Tuning a helical minibinder against McbR

The surface of the HTH-type transcriptional regulator McbR covered by this 88-residue minibinder was a patchwork of loops and helices, with exposed backbone lying among hydrophobic and charged side chains. Every structure and binding effect described here was predicted by evaluating computer-built complexes, and none was measured.

Target sequence: MTSVPMPIPSRTQYVLEEIKRRILTGRLTPGQALVETELAAQFGVSKTPVREALKTLAGTGLVVMSQYKGVTVRMVDADMAREVYDVRLLLEPEALRRAVRRGASLDAARDALTRADEATDTAERSLTNREFHRALYLPCGNPLLSRMLDEVRDQAALVSAVAWAADPSWEREASEHREILRLALAGDAGGAARALHAHIASFVLRAFPGAELGAEEGLGGLGIREAQEILEATDTPEATAAPAAQKEDGQA

Starting binder: DLEARIEYFRQFREAFQDQLRAFRRRYDELSASDDPDAAEELRELVEEFREVEEAYHAQKRVLLRGWRRHAEENGDEEYLRRLERLES

The predicted pose of the binder on its target:
Amino acid sequence: MTSVPMPIPSRTQYVLEEIKRRILTGRLTPGQALVETELAAQFGVSKTPVREALKTLAGTGLVVMSQYKGVTVRMVDADMAREVYDVRLLLEPEALRRAVRRGASLDAARDALTRADEATDTAERSLTNREFHRALYLPCGNPLLSRMLDEVRDQAALVSAVAWAADPSWEREASEHREILRLALAGDAGGAARALHAHIASFVLRAFPGAELGAEEGLGGLGIREAQEILEATDTPEATAAPAAQKEDGQA
Amino acid sequence: DLEARIEYFRQFREAFQDQLRAFRRRYDELSASDDPDAAEELRELVEEFREVEEAYHAQKRVLLRGWRRHAEENGDEEYLRRLERLES
Repeated sequence: MTSVPMPIPSRTQYVLEEIKRRILTGRLTPGQALVETELAAQFGVSKTPVREALKTLAGTGLVVMSQYKGVTVRMVDADMAREVYDVRLLLEPEALRRAVRRGASLDAARDALTRADEATDTAERSLTNREFHRALYLPCGNPLLSRMLDEVRDQAALVSAVAWAADPSWEREASEHREILRLALAGDAGGAARALHAHIASFVLRAFPGAELGAEEGLGGLGIREAQEILEATDTPEATAAPAAQKEDGQA
Repeated sequence: DLEARIEYFRQFREAFQDQLRAFRRRYDELSASDDPDAAEELRELVEEFREVEEAYHAQKRVLLRGWRRHAEENGDEEYLRRLERLES
């Protein structure tokens, strides 16, 4: 069900988007070398547009330049996951809260979720997950907030791709996505924001247990897991299922 | 699906081993060099590779932990045996 790419507006842009897609879908693995001559041959272009595309990817944090190996796909560790997801946790639930309070259309989020439910391979699931999250925050009413979230979007997708390679948790995440959207469509801005926060936090903590998501502790004095437990204990029954005998890893 | 995950892990390890071989070659070149800049380049090289090595091991732990958890949740003994071979 994958859409066909549009005709190329420039060779550099075409190469850029295709390499990004391969990274984010796992067809190019972390640490893998990106050799200009090989890529140029594959795309039927000279090395110049490839080199330019690789520089752009380095600027967005998807690849790294090294003194000894040229360009390689960035490897993901717990520090990267923590840094990226801290920004998401600070901003993305609030963006969704604002979208819901404004009565903004969430048709794009519904459409993305439908495509995700219909996806039959890992690449399509990765891309539709990325689309779903953006569709939730894009109508927040503050373009600067949307652009700030867009700044970390590709790095967040790289973190997610690594997590899915380790533990394909798609069905669990799809269930969580449906609950978030249900709350948002019902106009429950606070519930939708809390569900999205729990979803993002549980995903990264399960995938990267060393990612202490309490980097914002100095602002509030509590870690993310602790804050979630307090919120669940005092006010709103979270849709966190009592896990069947498993610890919280993979639980949203 | 097991074979695809094993192939992904093999490619991931191979990518790191390729970087390690390139690092060793460059390290040897700089260590033997009389170029006045070689000592500074060597320090930069070692620092760069240490970061790569740390990231590799952190990501390796994520991959192997996730696979083990998945296999245990599903009672997949063949998956567990294959994981043990990969970790050794």

In the starting model, binder helix 1 ran along target T29 to Q32 and on to Y68, while helix 2 reached from Y68 past M75 to A165 and A166. Each candidate was made from, and compared with, the working design, meaning the best one so far.

The first candidate, Q59K+W67E, was a far poorer predicted binder. Binder Q59 had rested against target P30 and V162 and hydrogen-bonded to the V76 backbone, while binder W67 had bonded to the backbone at A165 and A166. The variant could not be placed reliably. Putting charges on these largely nonpolar patches may have been costly, but neither swap was tested alone.

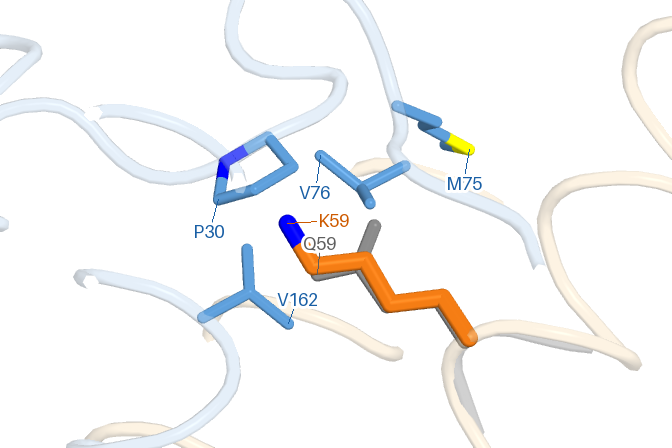
Q59K overlaid on the earlier pose near target P30, M75, V76 and V162, with the old side chain gray, the new one orange and target residues blue. Dashes in these pictures mark polar contacts in a single prediction; a bond that most other predictions lack is treated as absent in the text.

Q19E+E41N+E73I came out far behind in the prediction. Binder Q19 had hydrogen-bonded to target Y68 and the G31 backbone, whereas binder E41 only grazed target Q67 and binder E73 made no lasting contact. That made the new charge at 19 a suspect, although without a trustworthy pose the cause stayed open.

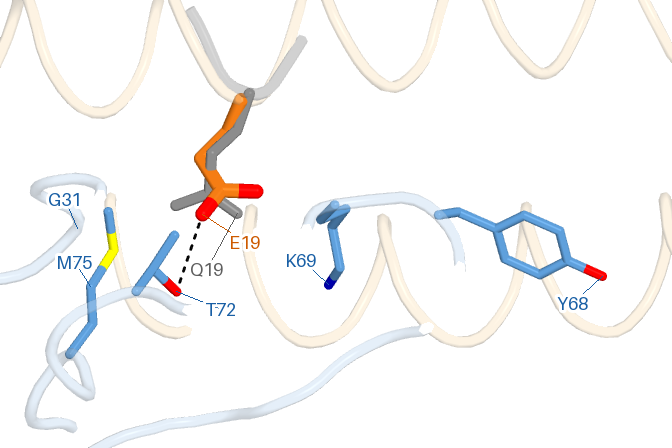
Q19E shown with target G31, Y68, K69, T72 and M75.

With Y8N+Q19Y, the design was much less likely to bind, by the model. Binder Y8 had lain against target T29 and A165, a surface that a small asparagine would struggle to cover, and tyrosine may have been too bulky at 19. Again no dependable pose emerged, and the starting design stayed.

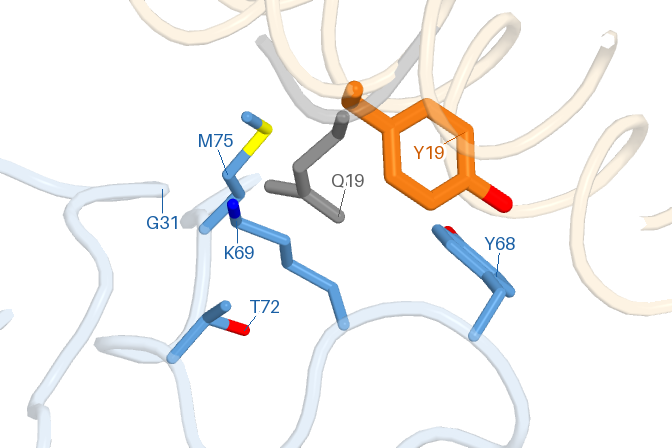
Q19Y laid onto the earlier pose, beside target G31, Y68, K69, T72 and M75.

R69K ranked about the same. The binder's arginine had only brushed target R206. The lysine formed a salt bridge with target D167 but also sat near the positive target R172, so attraction and repulsion may have cancelled. It was not kept.

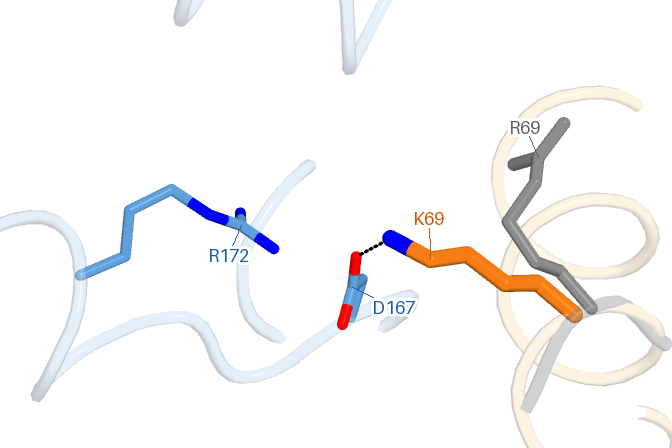
R69K near target D167 and R172, with the old binder laid onto the new pose.

A58S came out ahead in the prediction. Like the alanine, the serine sat against target D77, but it added a hydrogen bond to the A78 backbone. A hydroxyl probably suited this spot because it supplied a polar partner with little extra bulk. Binder E48 also gained a hydrogen bond to target S66, and the candidate became the working design.

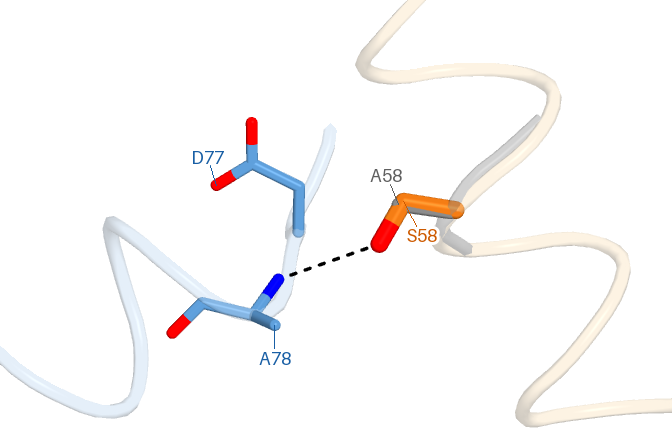
A58S beside target D77 and A78.

R5K left the prediction essentially unchanged. Binder R5 had leaned on target P168, which the lysine hardly reached, suggesting that this contact contributed little. The arginine stayed.

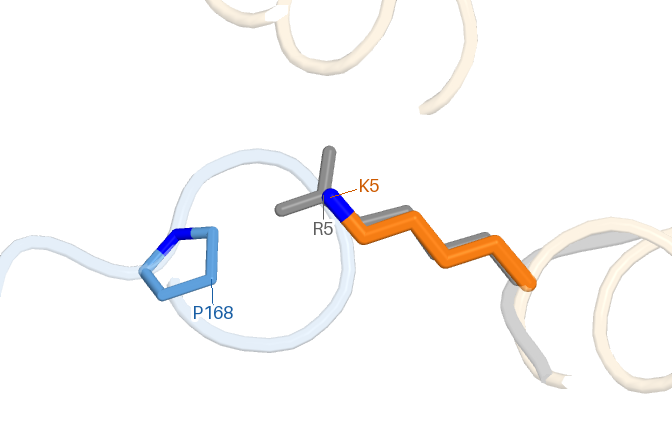
R5K next to target P168, with the old binder laid onto the new pose.

R69K, tried again with S58 in place, ranked level with the working design. In this background, binder R69 already made a salt bridge to target D167, plus a hydrogen bond to the R206 backbone. Lysine kept only the bridge, so either positive residue seemed adequate, and R69 remained.

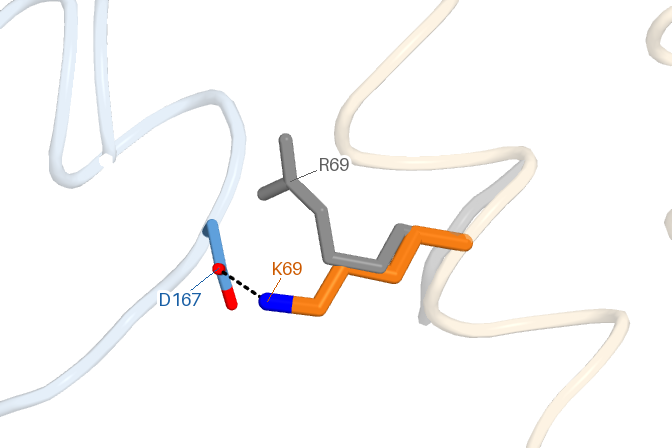
R69K and target D167, with the old binder superimposed on the new pose.

A15N+F23L+W67I was a better predicted binder. Binder N15 kept the alanine's contacts with target G31 and Q32 and added hydrogen bonds to T29 and the P30 backbone. Binder L23 touched target K69 as well as Y68, while binder I67 gave up the tryptophan's bonds and scarcely met target A166. Contacts with target Y68 also shifted from binder Q19 and A22 to E41. The gain could not yet be assigned to any one swap, and all three were carried forward.

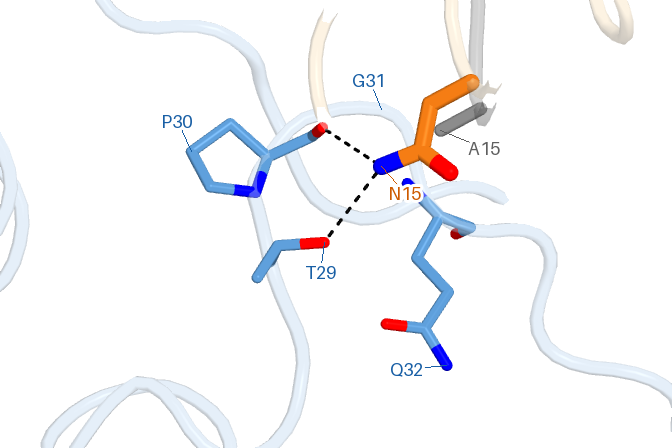
A15N against target T29, P30, G31 and Q32.

F12L made no real difference to the ranking. Binder F12 had spanned target P30 and M75, and leucine reached only P30. A smaller hydrophobic side chain apparently sufficed, but offered no reason to replace the phenylalanine.

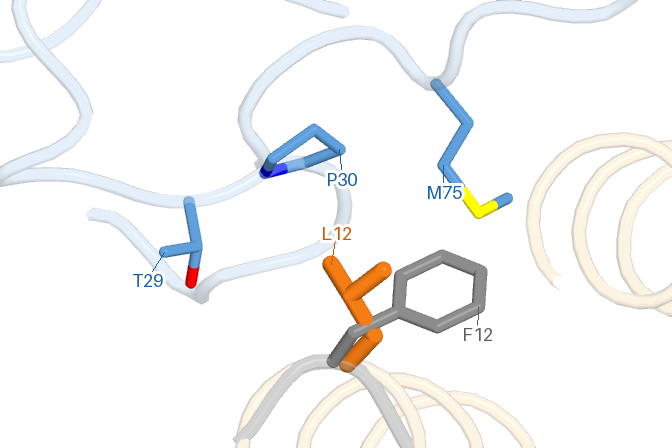
F12L with target T29, P30 and M75.

Q19S was about as likely to bind as the working design, by the model. Binder Q19 had hydrogen-bonded to the target G31 backbone and lain against K69 and T72, all of which the serine only skimmed. The glutamine's bond therefore looked dispensable, though the swap was not adopted.

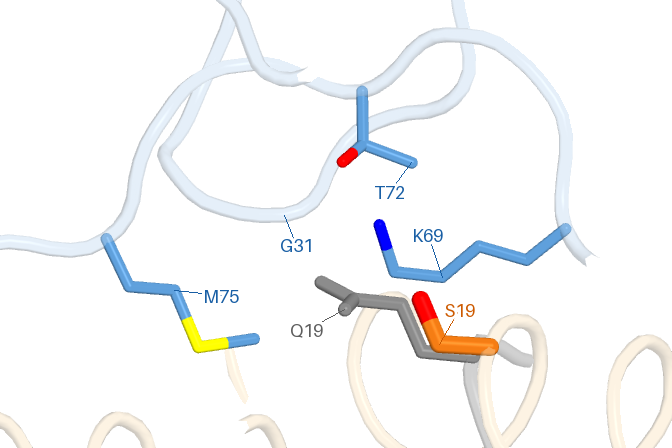
Q19S among target G31, K69, T72 and M75.

For E41Q, the prediction was a draw. Glutamine still rested on target Y68, but the backbone hydrogen bond that binder E41 had made to it was gone. Neither that bond nor the negative charge appeared to matter much, and E41 was retained.

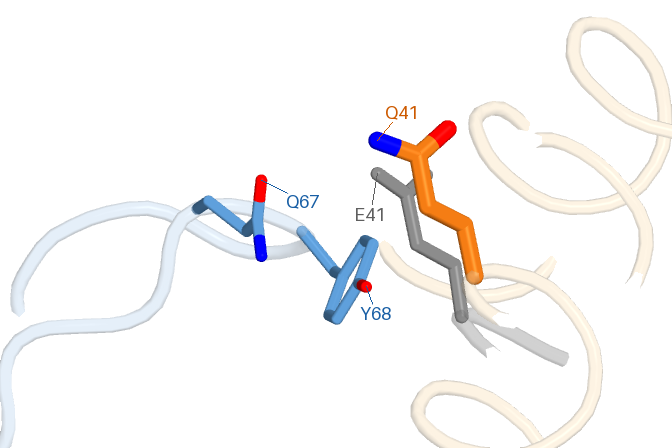
E41Q beside target Q67 and Y68.

N15A ranked worse. This reversal isolated one of the three swaps adopted together: alanine still touched target G31 and Q32, but lost the hydrogen bonds to T29 and the P30 backbone. The likely lesson was that this loop rewarded a short amide able to pair with its polar groups, so N15 stayed.

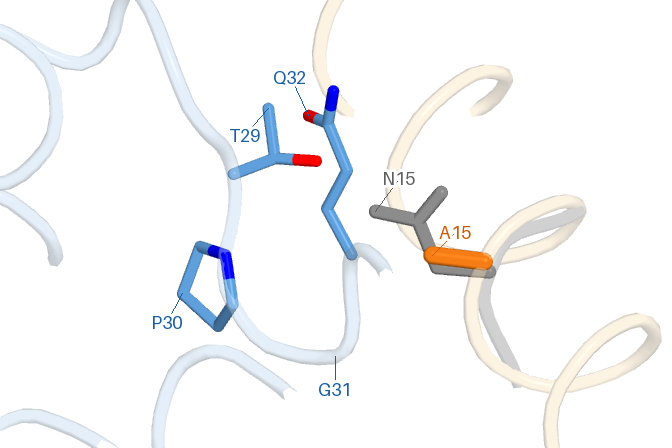
N15A at target T29, P30, G31 and Q32.

N15A+S58A+Q59M came out behind in the prediction. The alanines removed the hydrogen bonds to target T29, P30 and A78. Binder M59 kept the glutamine's contacts with target P30, V76 and V162 and added M75, but lost the bond to the V76 backbone. Extra hydrophobic contact did not appear to repay the combined losses. Since N15A alone had already ranked worse, the methionine's own effect was unresolved.

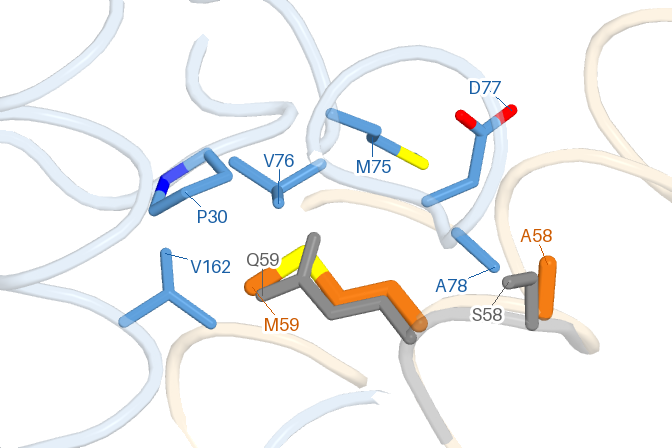
Q59M and S58A with target P30, M75, V76, D77, A78 and V162.

E41L+E48W+Y56L ranked far worse. Binder E48 had hydrogen-bonded to target S66 and formed a salt bridge with target K69, while binder E41 met target Y68 and binder Y56 covered target M75. The model found no convincing placement for the variant. Trading a charge pair for a bulky ring was a plausible cause, but the other swaps could have contributed. The working design was unchanged.

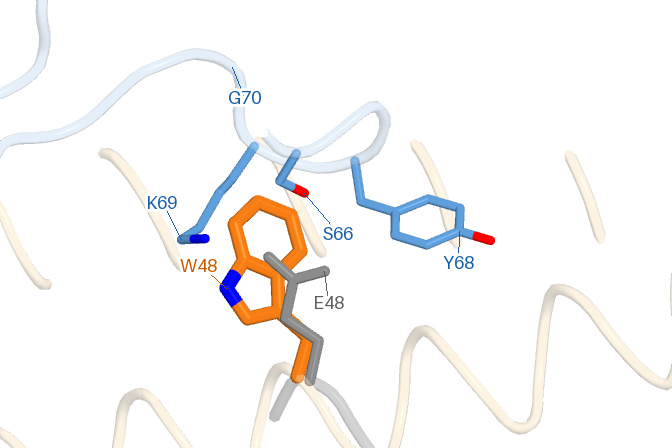
E48W overlaid on the earlier pose, near target S66, Y68, K69 and G70.

Q11S+Q19I was more likely to bind, by the model. Binder S11 kept the glutamine's contact with target T29 and added a hydrogen bond to it. Binder I19 gave up the bond to the target G31 backbone and nestled against G31, K69 and T72. A compact hydrophobic group may have fitted there more snugly than serine, without glutamate's charge or tyrosine's bulk. Both swaps were kept, with their separate contributions unknown.

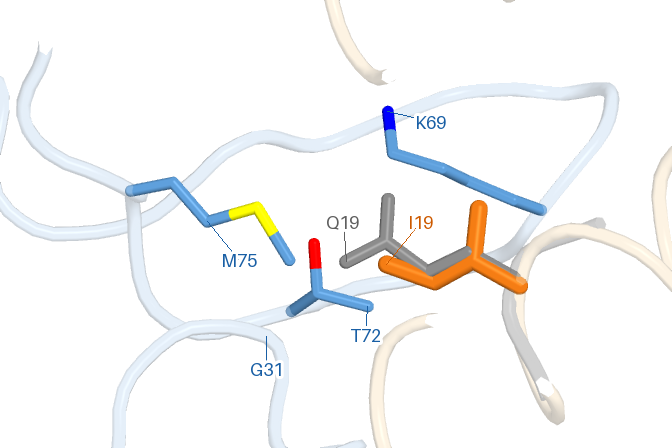
Q19I by target G31, K69, T72 and M75, with the old binder laid onto the new pose.

That candidate was the best overall, carrying Q11S+A15N+Q19I+F23L+A58S+W67I. It was a far better predicted binder than the start, with a confidently modelled interface.

Final binder: DLEARIEYFRSFRENFQDILRALRRRYDELSASDDPDAAEELRELVEEFREVEEAYHSQKRVLLRGIRRHAEENGDEEYLRRLERLES

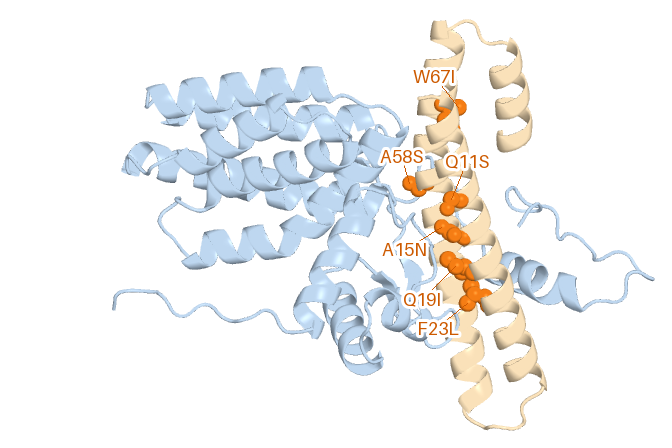
The final complex, with the target pale blue, the binder pale orange and side chains that differ from the start as orange spheres.

The predictions favored small polar side chains where McbR offered hydrogen-bonding partners. The clearest cases were binder N15 at target T29 and P30, and binder S58 at the target A78 backbone, where alanine ranked worse in each single comparison. Binder S11 fitted the same pattern, but was favored only together with the hydrophobic I19.

Around these, the best model had binder Y8, F12, F16 and Y56 covering target P30 and M75, and binder L23 and L45 against target Y68. Binder Q59 bonded to the target V76 backbone, and binder E48 paired with target K69. Binder R24, Y27, V46, F49, R50 and E53 also met the target's L222 to E232 stretch, which no swap probed. Conservative changes at binder positions 5, 12, 41 and 69 were tolerated without predicted gain.

The predictions argued against removing the hydrogen bonds at binder 15 and 58. More tentatively, because these swaps came only in groups, they disfavored a positive charge at 59, a negative one at 19 or 67, a large ring at 19 or 48, and shrinking the tyrosines at 8 and 56.